Biochemist: The target is tellurite resistance protein TerB from Planctomycetota: MSLFDDVLGDSDAFSEKSFGPQEGFAGILISASACDGHTSDEEVRGVMKILGRMKLYSRLSDSNFGSMMDRLLGVLKKGGPEKLIQKSIPAIPPELRETAFVNACDIVLADGVVENDEKEFIDQMMRQLEIEGNRAKTIIKVMVYKNKG

The starting nanobody, numbered sequentially along its chain, is: QVQLVESGGGLVQAGGSLRLSCAVSGRTSGIRTAGWFRQAPGKEREFVATISWSGGTTLYADSVKGRFTISRDTAKNMVFLQMNSLKIEDTALYYCAVSFLSLEFLLDGRGLYFYWGQGTQVTVSS

This is the structural model for those sequences.
């Protein structure tokens, strides 16, 4: 941080360390769990289980994984889901955009009930991850089938 | 990898006291939070108390406030639970747990602990 950052105060561009692919992907999933303005330890644990199955995270120590999660949850607590999405989207490698969308939908649609906050979140993710509309509809339908039970 | 071993459980009369200990070993650098949980027969595991590792900030379940005290010794990697004024309903298997996440992300205490011990039985008799 430079003295210039302190003087300018409110600029998000001056205060933020950029996210890498690990932070970006996890950030989207955490944002999905909090899309109605609330998140619980149970929801975050669900996100952690998803991440634990991915090769992207397979070489992180428990300590480094914990530090990453603290950073992301800190951004969520301070700036809300919109701030976390804003930092996360640019860090998603293009080849993981559909993967991020699928997993975000899985989280949002977990109970099989879709309300306005969930619909708005999914629509936002479709636009920001640049998911083609027919593909997004297919993914949503599949996630509805997956989450019955 | 982290291992936790609880001790200090036993049979005690209502109104009595017990002190539980938890020895934490293994890759302990980066631990940020420790806690105690309990599970009575036929019930879900419930939160008892948590403490931040570096700062010592504590949080307690309402049912134990004023009677139980969590503490830790960071130099020895120990976690303690002092239980006073014990009631029959305190009977349970008590578990120690640690997390690499900060306490503020464990405020409801359920799902962000990385490692758990095997538990120590506390039985409170009338």
């Amino acid at each position: 941080m430079s003295l210039f950052d302190d003087v300018l105060g409110d600029s998000d561009a001056f205060s933020e360390k950029s996210f890498g692919p690990q932070e970006g992907f996890a950030g989207i999933l955490i944002s999905a769990s909090a899309c109605d303005g609330h998140t619980s330890d149970e929801e975050v644990r669900g996100v952690m289980k998803i991440l634990g199955r991915m090769k992207l995270y397979s070489r992180l120590s428990d300590s480094n994984f914990g530090s990453m999660m603290d950073r992301l949850l800190g951004v969520l607590k301070k700036g809300g889901p919109e701030k976390l999405i804003q930092k996360s989207i640019p860090a998603i490698p293009p080849e993981l955009r559909e993967t991020a969308f699928v997993n975000a939908c899985d989280i949002v649609l977990a109970d099989g009930v879709v309300e306005n906050d969930e619909k708005e979140f999914i629509d936002q993710m479709m636009r920001q991850l640049e998911i083609e509309g027919n593909r997004a509809k297919t993914i949503i339908k599949v996630m509805v089938y997956k989450n019955k039970g | 990898q982290v291992q936790l071993v609880e001790s200090g459980g036993g049979l005690v009369q209502a109104g009595g006291s017990l002190r539980l200990s938890c020895a934490v070993s293994g890759r302990t650098s980066g631990i940020r939070t420790a806690g105690w949980f309990r599970q009575a027969p036929g019930k879900e595991r419930e939160f008892v108390a948590t403490i931040s590792w570096s700062g010592g900030t504590t949080l307690y379940a309402d049912s134990v406030k004023g009677r139980f005290t969590i503490s830790r010794d960071t130099a020895k990697n120990m976690v303690f639970l002092q239980m006073n004024s014990l009631k029959i309903e305190d009977t349970a298997l008590y578990y120690c747990a640690v997390s690499f996440l900060s306490l503020e992300f464990l405020l409801d205490g359920r799902g962000l602990y990385f490692y758990w011990g095997q538990g120590t039985q506390v039985t409170v008799s009338s």

Structural biologist: All structures and binding changes here are computed predictions, unconfirmed by measurement.

Biochemist: How does a nanobody carrying R32Y and G111A fare against the starting design?

Structural biologist: It is predicted to fare worse. R32 forms a salt bridge with target D70, while G111 grazes target D41 and R45. The candidate has no reliable pose; losing the charge may matter, but neither mutation is isolated.

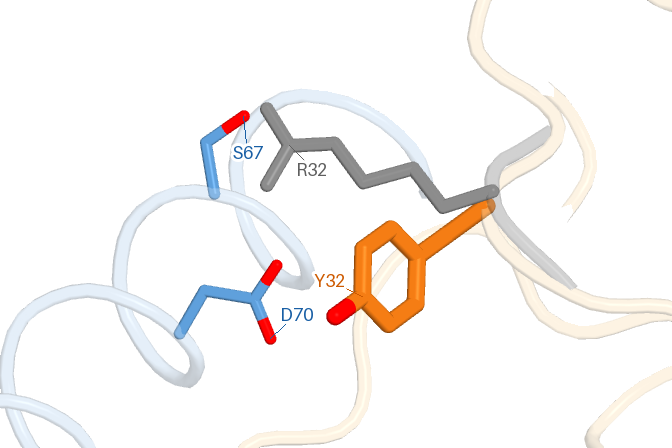
R32Y overlaid on the earlier pose, with the old side chain gray, the new orange, and target S67 and D70 blue. These views use one predicted model apiece and draw its polar contacts as dashes; the text goes by what most predictions agree on, which may be fewer bonds.

Biochemist: Should D108Y be avoided?

Structural biologist: Yes, predicted binding drops. D108 sits near target D41, so removing its negative charge might seem helpful. The tyrosine cannot be placed reliably, leaving the drop unexplained.

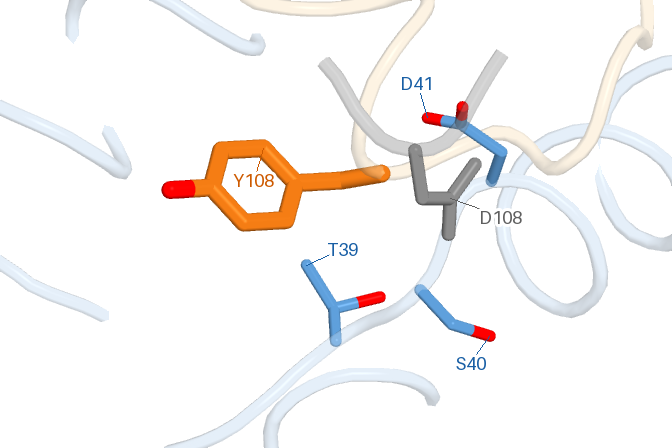
D108Y overlaid near target T39, S40 and D41.

Biochemist: Does D108N reduce affinity?

Structural biologist: Yes, modelled affinity decreases. Asparagine is neutral and about aspartate's size, so bulk alone seems unlikely to explain both losses here. Its contacts are uncertain.

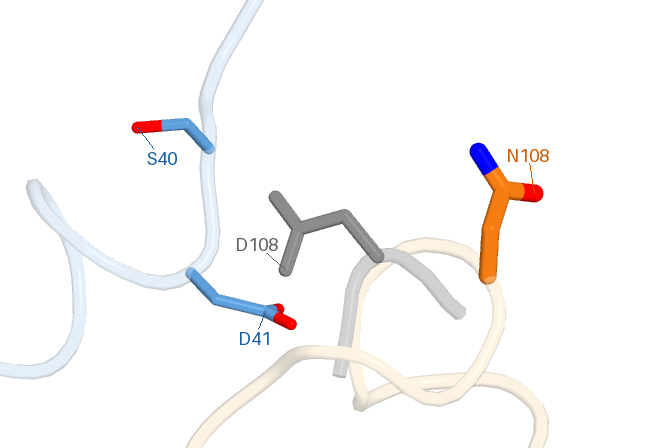
D108N overlaid near target S40 and D41.

Biochemist: Before I order F105Y with G111R, does the pair hurt binding?

Structural biologist: Yes, binding is expected to suffer. F105 rests against target D70, L73 and G74. A hydroxyl there, or arginine near target R45, could be unwelcome, but no dependable pose settles it.

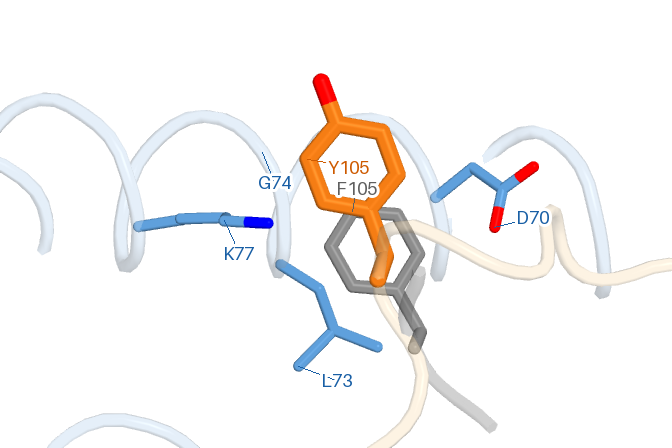
F105Y overlaid near target D70, L73, G74 and K77.

Biochemist: Which way does affinity move with L101F and D108Q?

Structural biologist: Downward, in the prediction. L101 lies against target G66 and M69. The new arrangement is unclear: phenylalanine might crowd that spot, or replacing D108 might again be costly.

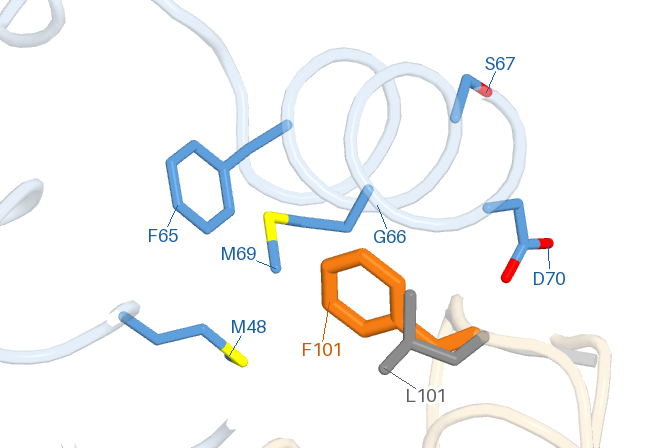
L101F overlaid near target G66 and M69.

Biochemist: Does the candidate with F105I and L112F hold on more tightly?

Structural biologist: Seemingly not; its modelled grip loosens. It gives up the ring beside target L73 and enlarges L112, which nestles among target D41, V44, R45 and M48. Without a trustworthy pose, either could be responsible.

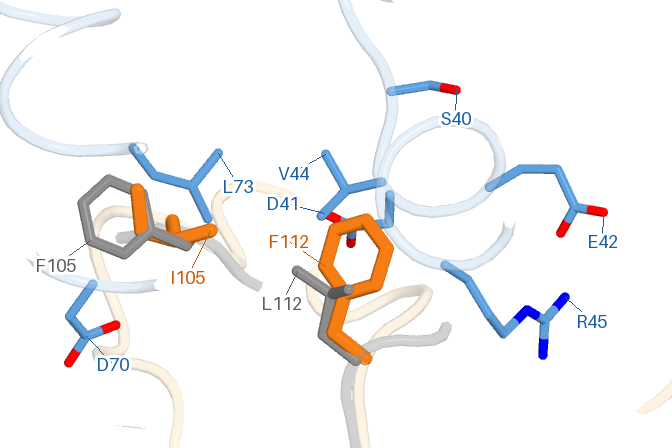
L112F and F105I overlaid near target V44, R45 and L73.

Biochemist: How does G30L with L112R compare with the best design so far?

Structural biologist: Its computed binding is worse. G30, in CDR1, only brushes target S63. Arginine at 112 could be repelled by target R45, though neither new side chain has a clear position.

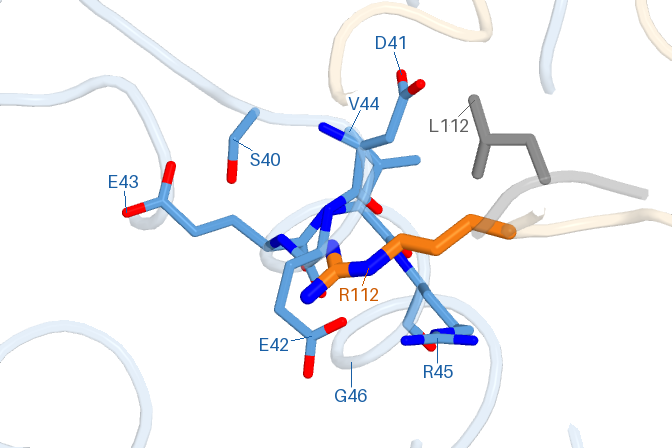
L112R overlaid near target D41, V44 and R45.

Biochemist: Should I avoid S102A with F114L?

Structural biologist: Yes, predicted binding falls. S102 hydrogen-bonds to target D70 through backbone and hydroxyl, and F114 leans on target M48. The new contacts are unresolved, but losing the hydroxyl or the ring could matter.

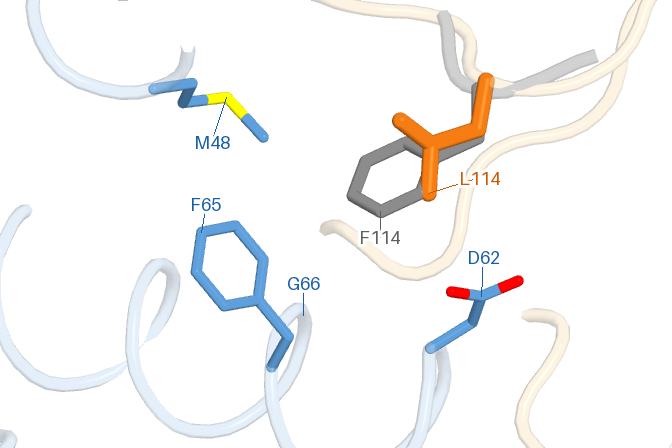
F114L near target M48, D62, F65 and G66.

Biochemist: Do F100S and G109W lower affinity?

Structural biologist: Yes, computed affinity decreases. F100 covers target D62 and S63, while G109 has no consistent contact. Serine may cover too little, or tryptophan may strain the loop; no convincing pose emerges.

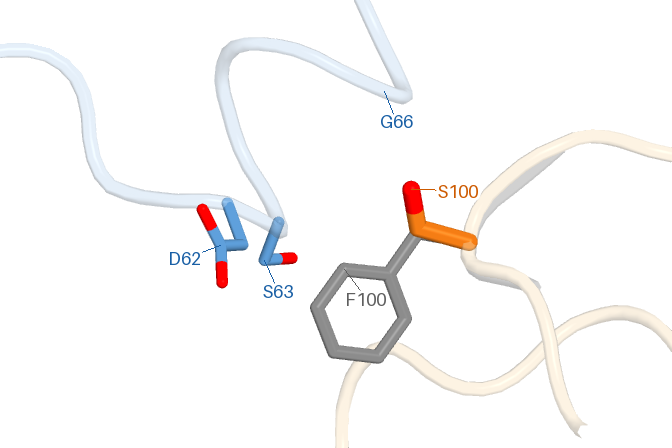
F100S overlaid near target D62, S63 and G66.

Biochemist: Would L101K with F105M hurt binding?

Structural biologist: Yes, it is predicted to suffer. L101 and F105 meet a largely nonpolar stretch around target M69 and L73. Burying lysine there is plausibly costly, but the placement is uncertain and methionine may contribute.

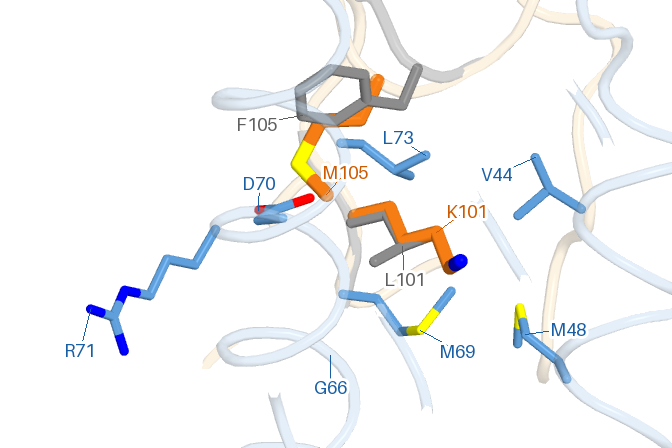
F105M and L101K overlaid near target M69, D70 and L73.

Biochemist: Where does affinity go with S102R and F114L?

Structural biologist: Predicted affinity goes down, so the starting sequence remains the best design so far. Again, the hydroxyl facing target D70 and the ring against target M48 disappear together, with no reliable picture of what replaces them.

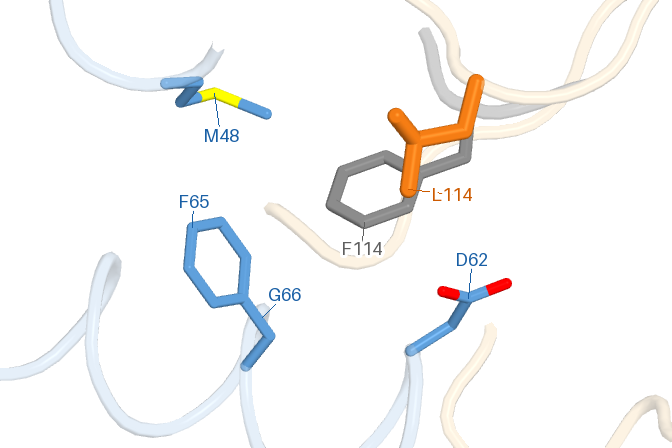
F114L overlaid near target M48 and F65.

Biochemist: Does the F100Y candidate grip more tightly?

Structural biologist: Yes, far more tightly in the prediction, and it becomes the best design so far. Y100 keeps phenylalanine's contacts with target D62 and S63 and adds G66. Elsewhere in CDR3, L101 reaches target L73, F105 reaches target K77, and G111 gains a backbone hydrogen bond to target R45. A ring with a polar tip may suit this polar patch and help seat the whole loop.

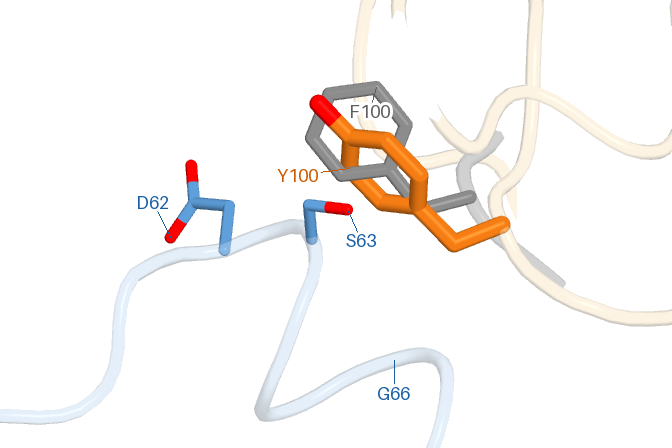
F100Y near target D62, S63 and G66.

Biochemist: How does adding G30S and R32Y fare?

Structural biologist: Far worse, by prediction. In the best design so far, G30 skims target S63, while R32 hydrogen-bonds to target S67 and forms a salt bridge with D70. The candidate's pose is uncertain. Both candidates containing R32Y lose ground, which suggests the charge matters without isolating it.

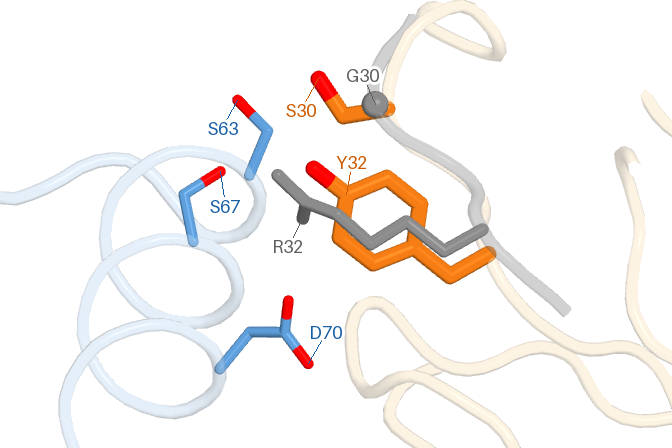
R32Y and G30S near target S63, S67 and D70.

Biochemist: Should S29D with L112V be avoided?

Structural biologist: No, the pair boosts predicted binding, and both join Y100. D29 keeps serine's backbone hydrogen bond to target S63. V112 retains leucine's contacts with target D41, V44 and R45 and picks up M48, while binder D108 stops resting against target D41. The smaller valine may fit more neatly, though either mutation could supply the gain.

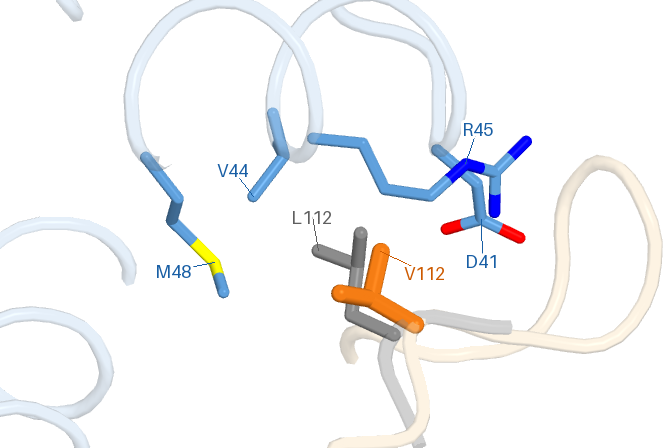
L112V near target D41, V44, R45 and M48.

Biochemist: Do R32K and L107Y reduce affinity?

Structural biologist: No, modelled affinity increases, and both carry forward. K32 preserves the salt bridge with target D70 but gives up arginine's packing there and its bond to target S67. L107 hardly reaches target D41, whereas Y107 spreads over target T39, S40, D41 and V44, with a backbone hydrogen bond to D41. Binder G111 loses its bond to target R45. The broader aromatic contact plausibly outweighs these losses, but the mutations come together.

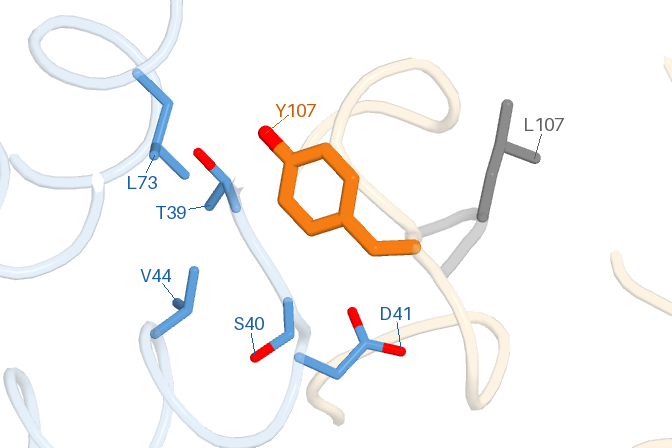
L107Y near target T39, S40, D41 and V44.

Biochemist: Before Y115T goes on the order sheet, does it hurt binding?

Structural biologist: Yes, expected binding suffers, so tyrosine stays. Y115 lies against target D62 and hydrogen-bonds to it. Threonine makes no lasting contact, probably because it is too short. A new backbone hydrogen bond between binder D108 and target D41 apparently does not compensate.

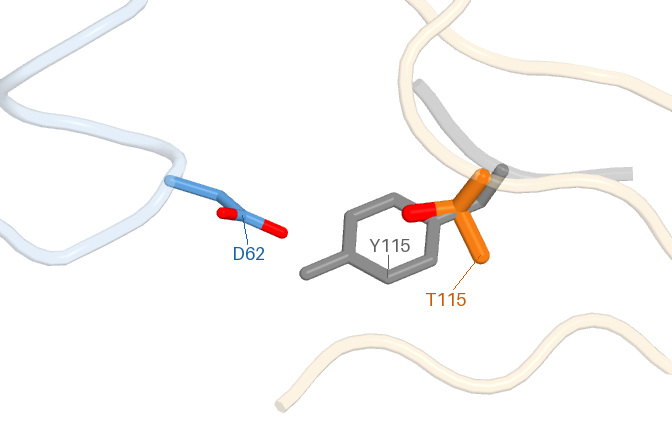
Y115T near target D62.

Biochemist: Which design is best overall?

Structural biologist: The one carrying S29D, R32K, F100Y, L107Y and L112V, with a confidently modelled interface and far better predicted binding than the start: QVQLVESGGGLVQAGGSLRLSCAVSGRTDGIKTAGWFRQAPGKEREFVATISWSGGTTLYADSVKGRFTISRDTAKNMVFLQMNSLKIEDTALYYCAVSYLSLEFLYDGRGVYFYWGQGTQVTVSS

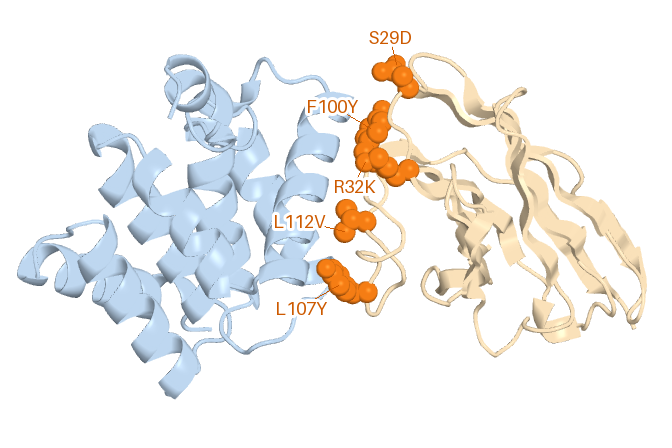
The final complex, with the target pale blue, the binder pale orange, and side chains differing from the start as orange spheres.

Biochemist: What does this target want from a binder?

Structural biologist: The predictions favor an aromatic-rich CDR3 spread across the target's helices. Tyrosine has the clearest support at binder positions 100 and 115, both beside target D62. Evidence from paired mutations also favors Y107 against the target's T39–S40 loop, compact V112 by target V44 and M48, and nonpolar L101, F105 and F114 across target M69, L73 and M48.

For polar contacts, they favor a positive residue at binder position 32 and the small hydroxyl of S102, both facing target D70. Binder E104 pairs with target K77, though no candidate varies it. D29 makes a backbone hydrogen bond to target S63, as binder residues 109 to 111 do to target D41.

They disfavor shortening Y115 and, at least in the starting design, replacing D108 despite its like-charged neighbor. More tentatively, because these changes come in pairs, they argue against removing the charge at 32, placing positive charges at 101 or 112, and enlarging the glycines at 30, 109 and 111.